Biochemist: The target is a bacterial threonyl/alanyl tRNA synthetase SAD domain-containing protein: MDKQLNEHNKSEHAPSHTAEHLLNQTMVRMFGCERSRNAHIERMKSKISYHIQVKPTDAQVDGIVQKMNELIQANLPVSYHYYIQQDLPEDISTERLPENASETVRVVRIGDYDACLCAGNHVNSTSEIGEFILLGTNWDEEKKNFRIRYKVKPLSE

The starting minibinder is: GITEEQRERLMELMYRYQNGDRSVQDDLIELQIRVMSSHPDFNDDNLDGMTEEELAIELMRQVWEKFLKNQ

Here is the predicted structure of the unmutated complex.
Amino acid sequence: MDKQLNEHNKSEHAPSHTAEHLLNQTMVRMFGCERSRNAHIERMKSKISYHIQVKPTDAQVDGIVQKMNELIQANLPVSYHYYIQQDLPEDISTERLPENASETVRVVRIGDYDACLCAGNHVNSTSEIGEFILLGTNWDEEKKNFRIRYKVKPLSE
Amino acid sequence: GITEEQRERLMELMYRYQNGDRSVQDDLIELQIRVMSSHPDFNDDNLDGMTEEELAIELMRQVWEKFLKNQ
């Protein structure tokens, strides 16, 4: 599947897409890995993969879920900031820019926790994500690939 | 495998869904994915982009094949 088509599909379910951003930053902080380049986001069937050195323990996986739900309950604001590419803040990675990206790009900030380039749809604050529910994980020892499957469920519904 | 509790719950949700109770669709899909994720061969790339109705039906078939018939 085309990488750009996957990014367009992510924007269709804003709560799951914003959860992906929080999850990326959580994985970076917990494991020192890169943000995922391999994700597919759907309301009921989201999956995202990370290259990490050691299989996460059950306690670390529980820690991911706990941290995600803490961030959601903290109700962090989601804000949009537009730049000409040459004016991007130095803390914003350009790895996700397509080869023919427009001169004007958008940064999505989630409180003080995360900031990255993204053109897709998001919730207005993290409580709108709902509960982060882990559906399963897989570990590929040969590739050092850790996959997370998740959904989000509205808190009051 | 799956636990006996999961098996009983799957059978209940599948029965209700097949008999027209669409209110269980989210619960059914969630449990199907939890169960299928425990199987080492689960590859859902060909399920990406299905409607949720199509997804529930196809996962029902896969769950049956892997966990519910005499496997």

Structural biologist: All structures here are computed, so every effect on binding is a prediction rather than a measurement.

Biochemist: What happens with Glu30→Asp and Arg34→His, in the binder's second helix?

Structural biologist: Glu30 lies against the target's Leu135 and forms a salt bridge with its Lys151. Arg34 also touches Leu135 and hydrogen-bonds to the target backbone at Leu134. The variant is predicted to bind far worse than the starting design, which remains the incumbent. Asp30 keeps Lys151 but loses Leu135, and His34 makes no lasting contact. The shorter side chains probably cannot cover this strand.

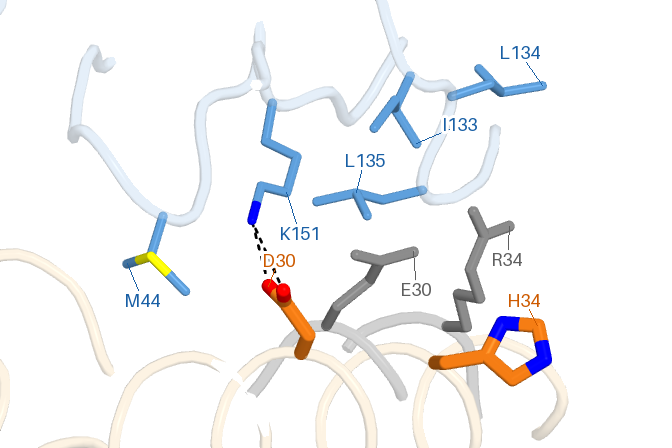
Glu30→Asp and Arg34→His near the target's Leu134, Leu135 and Lys151, with old side chains gray, new ones orange and target residues blue. Dashes in these pictures mark polar contacts in a single prediction; the text counts only contacts that most of the models share.

Biochemist: And Glu30→Asp with Glu52→Arg?

Structural biologist: Glu52, in the third helix, pairs with the target's Arg43 and rests on its Met44. This combination is computed to be strongly unfavorable. No reliable pose emerges, but an arginine facing Arg43 could turn attraction into repulsion, on top of any cost from shortening Glu30.

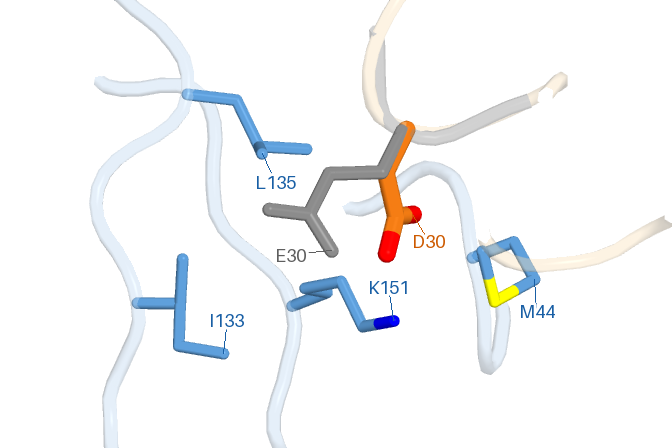
Glu30→Asp near the target's Leu135 and Lys151, with the variant laid onto the earlier design's pose.

Biochemist: What about Asp44→Thr and Gly49→Gln, in the loop between those helices?

Structural biologist: Asp44 forms salt bridges with the target's Lys45, Lys47 and Arg149, while Gly49's backbone hydrogen-bonds to the target's Glu42. I expect a much weaker binder. Its placement is uncertain, though threonine cannot supply the charge, and replacing glycine may restrict the loop.

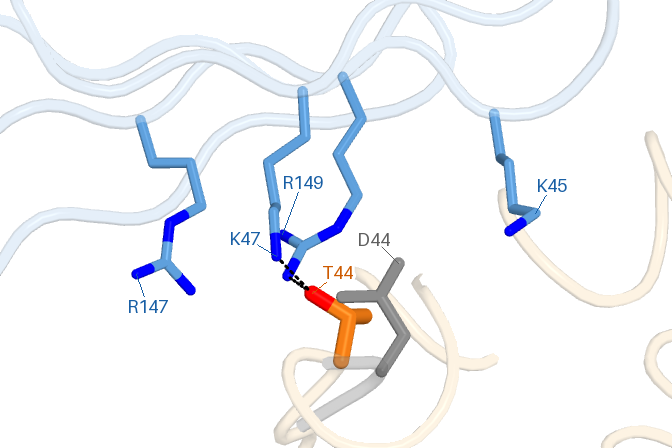
Asp44→Thr beside the target's Lys45, Lys47, Arg147 and Arg149.

Biochemist: How do Asp26→Ile and Phe42→Asp fare?

Structural biologist: Asp26, in the second helix, pairs with the target's Arg43 and touches its Met44. Phe42, in the loop, leans on the target's Arg149. Predicted binding is far worse, with no dependable pose. Losing either the salt bridge or the ring's broad contact could be responsible.

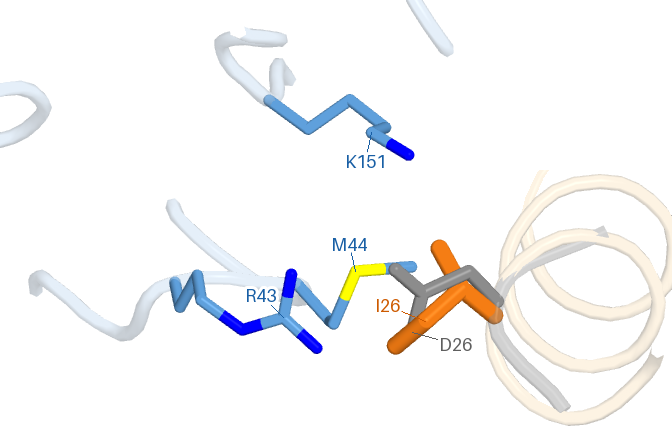
Asp26→Ile near the target's Arg43, Met44 and Lys151, with the variant laid onto the earlier design's pose.

Biochemist: What about Arg34→Lys with Leu47→Tyr?

Structural biologist: Arg34 holds the target's Leu134 and Leu135, while the loop's Leu47 only grazes the target's Lys45. The variant is expected to be a weaker binder. Lys34 keeps Leu135 but drops the hydrogen bond, and Tyr47 gains a backbone hydrogen bond to Lys45. The binder's Glu30 loses Leu135, and its Ser37 switches from the target's Asn138 to Leu135. That rearrangement may be costly, but I cannot assign it to either edit.

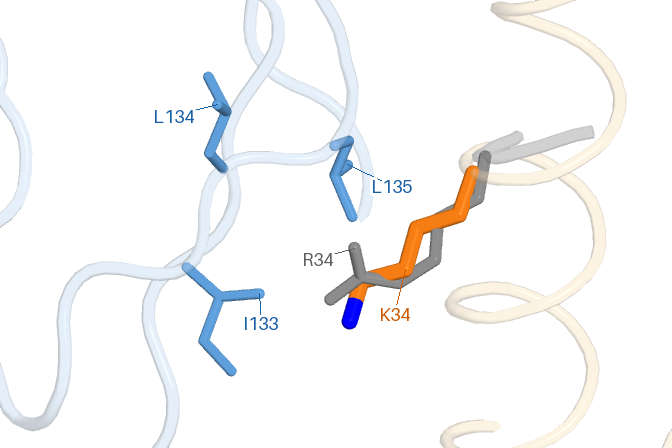
Arg34→Lys beside the target's Ile133, Leu134 and Leu135.

Biochemist: And Asp26→Gln with Arg34→Phe?

Structural biologist: These replace the partners of the target's Arg43 and Leu134 backbone. The pair is computed to be very unfavorable, and the binder has no trustworthy placement. Glutamine lacks the charge and phenylalanine's ring cannot donate that hydrogen bond, so either may contribute.

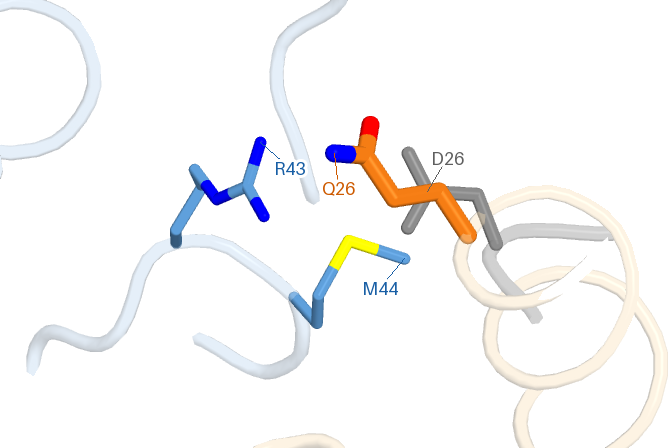
Asp26→Gln beside the target's Arg43 and Met44.

Biochemist: What do His39→Asp and Asp41→Glu do?

Structural biologist: Neither loop residue has a steady contact with the target. This variant is predicted to bind better and becomes the incumbent, carrying both edits forward. The new residues make no steady contact either. Extra negative charge might suit the basic target surface, but the contacts do not explain the gain.

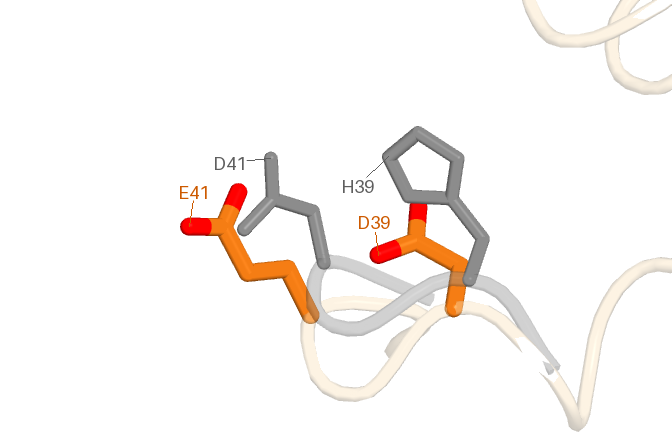
His39→Asp and Asp41→Glu, with no target residue close enough to draw.

Biochemist: How about Asn43→Asp and Asp45→Glu, in the same loop?

Structural biologist: Asn43 has no regular partner, while Asp45 forms a salt bridge with the target's Lys47. The variant is expected to be a weaker binder than the new incumbent. Asp43 finds no partner, and Glu45 merely brushes Lys47. Acid placement seems to matter more than added charge.

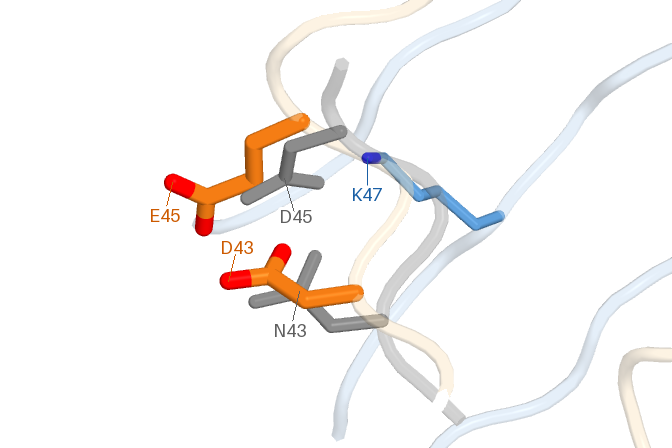
Asp45→Glu and Asn43→Asp with the target's Lys47.

Biochemist: And Asp44→Leu with Leu55→Phe?

Structural biologist: Asp44 engages the target's basic cluster, and Leu55, in the third helix, sits against the target's Lys45. Binding is predicted to be much worse. Without a credible pose I can only infer that leucine, like threonine, leaves those positive charges unmet. The larger ring might also crowd Lys45.

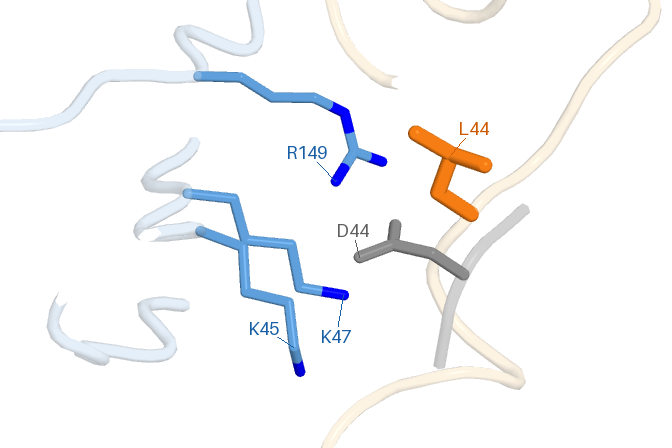
Asp44→Leu beside the target's Lys45, Lys47 and Arg149.

Biochemist: What about Ile29→Phe and Phe42→Tyr?

Structural biologist: Ile29, in the second helix, nestles against the target's Met44, and Phe42 against its Arg149. Together the edits are computed to be highly unfavorable. The pose is unresolved. Both add bulk, which may not fit, but their effects cannot be separated.

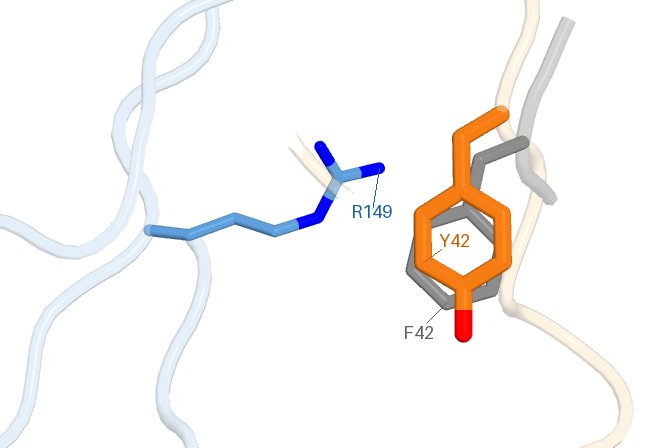
Phe42→Tyr beside the target's Arg149.

Biochemist: Suppose Phe42→Trp comes with Asp48→Glu.

Structural biologist: Phe42 rests on the target's Arg149. The loop's Asp48 touches the target's His40 and pairs with its Lys45 and Lys47, despite lying near the like-charged Glu42. This variant is predicted to bind worse. Trp42 retains Arg149. Glu48 keeps His40 and Lys47 and escapes Glu42, but loses the Lys45 salt bridge, which may outweigh that relief.

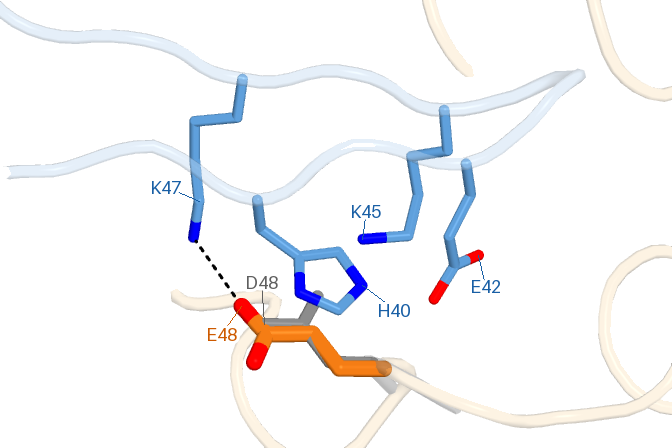
Asp48→Glu among the target's His40, Glu42, Lys45 and Lys47.

Biochemist: And Glu30→Asp with Gly49→Thr?

Structural biologist: Glu30 spans the target's Leu135 and Lys151, and Gly49 bonds to its Glu42. The expected result is a far weaker binder. Asp30 retains only its salt bridge, while Thr49 loses Glu42 and skims the target's Asn6 and Lys10. The binder's Arg34 also loses its hydrogen bond, and its Glu52 leaves Met44. Both helix and loop appear less well seated.

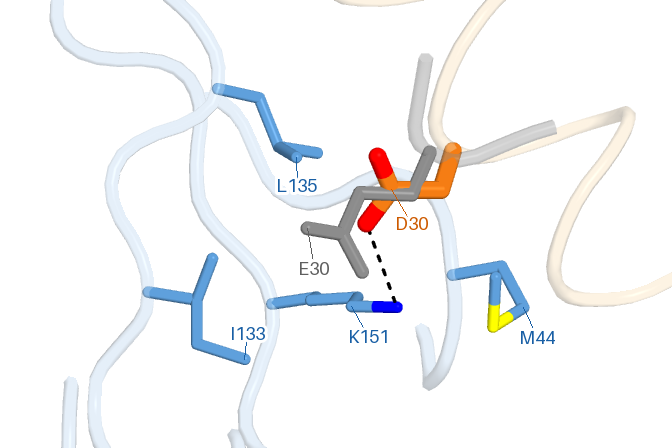
Glu30→Asp near the target's Met44, Ile133, Leu135 and Lys151.

Biochemist: How do Arg34→Val and Asp45→Tyr compare?

Structural biologist: Arg34 bonds to the target's Leu134, and Asp45 pairs with its Lys47. The variant is predicted to bind far worse. Val34 keeps only Leu135, and Tyr45 makes glancing contact with the target's Lys47 and Arg149. The binder's Asn43 gains hydrogen bonds, but its Asp44 loses the salt bridge to the target's Lys45. Weakened charge pairing in the loop is a plausible cause.

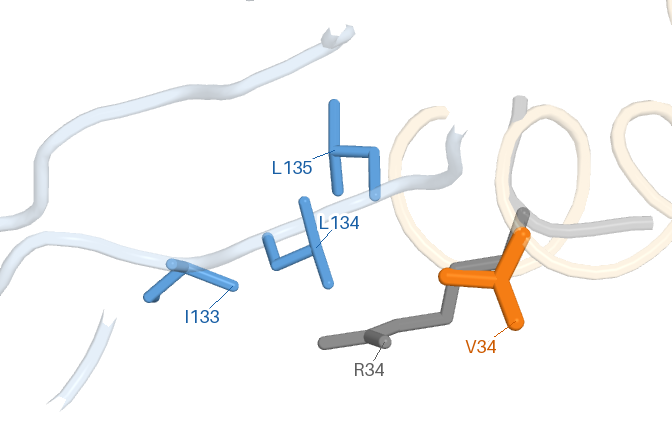
Arg34→Val beside the target's Ile133, Leu134 and Leu135.

Biochemist: What about Arg34→Lys with Phe67→Met?

Structural biologist: Arg34 contacts the target's Leu134 and Leu135, while Phe67, late in the third helix, has no steady partner there. The pair is computed to be favorable, and both edits enter the incumbent. Lys34 stays on Leu135 without the hydrogen bond, the binder's Glu30 loses Leu135, and Met67 gains no contact. None of that explains the improvement, but those lost contacts look dispensable. The earlier lysine variant may have suffered from Leu47→Tyr, although the backgrounds differ.

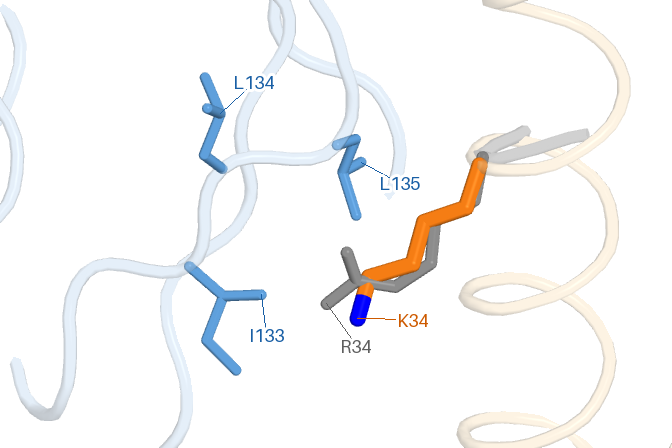
Arg34→Lys near the target's Ile133, Leu134 and Leu135.

Biochemist: And Asp26→Phe with Ile33→Met?

Structural biologist: Asp26 pairs with the target's Arg43, and Ile33, in the same helix, touches its Lys45 and Leu135. I expect a much weaker binder. Met33 keeps both partners. Phe26 spreads over the target's Arg43, Met44, Lys151 and Lys153, with a backbone hydrogen bond to Lys151, but the salt bridge is gone. The binder's Ser37 also loses Asn138, and its Asp44 packs less closely. Broader contact apparently does not compensate.

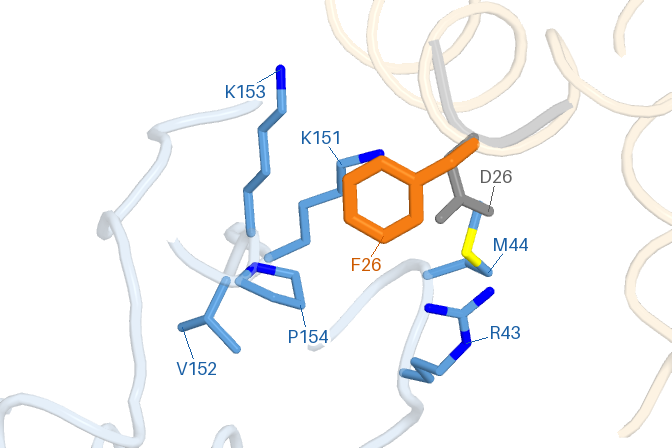
Asp26→Phe near the target's Arg43, Met44, Lys151 and Lys153, with the old binder laid onto the new pose.

Biochemist: What happens with Ser23→Thr and Leu68→Lys?

Structural biologist: Ser23, in the second helix, and Leu68, in the third, make no steady contact with the target. The variant is predicted to bind better and becomes the incumbent. Neither replacement gains a contact, so the interface offers no explanation. An effect on the binder's own helices is conceivable.

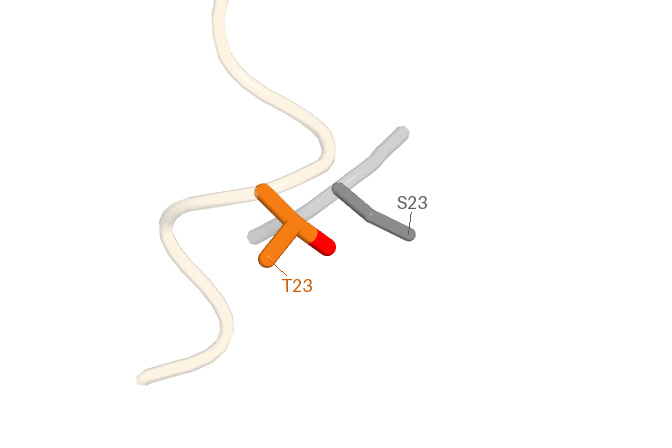
Ser23→Thr, with no target residue close enough to draw.

Biochemist: Which design is best overall?

Structural biologist: This last incumbent, which has a confidently modelled interface and is predicted to bind far better than the start. It carries Ser23→Thr, Arg34→Lys, His39→Asp, Asp41→Glu, Phe67→Met and Leu68→Lys: GITEEQRERLMELMYRYQNGDRTVQDDLIELQIKVMSSDPEFNDDNLDGMTEEELAIELMRQVWEKMKKNQ

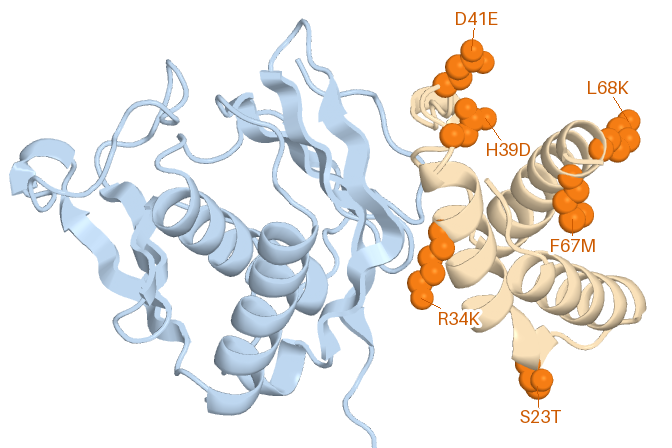
The final complex, with the target pale blue, the binder pale orange and side chains that differ from the start as orange spheres.

Biochemist: So what does this target want from a binder?

Structural biologist: The predictions favor well-placed acids facing its positive charges. The binder's Asp44, Asp45 and Asp48 meet the target's cluster of Lys45, Lys47 and Arg149. Its Asp26 and Glu52 pair with the target's Arg43, and its Glu30 with Lys151.

Nonpolar packing completes the fit, with the binder's Ile29 on the target's Met44, Ile33 on Lys45 and Leu135, Leu55 on Lys45, and Phe42 on Arg149. Binder position 34 accommodates a long, basic side chain over Leu135. The binder's Ser37 and Gly49 supply backbone hydrogen bonds to the target's Asn138 and Glu42.

The predictions argue against neutralizing or reversing those acids, changing their length, enlarging the packing residues or replacing Gly49. Because every edit comes paired, these are patterns rather than isolated effects. The predicted gains come from variants that keep the salt bridges and mostly alter positions outside the interface.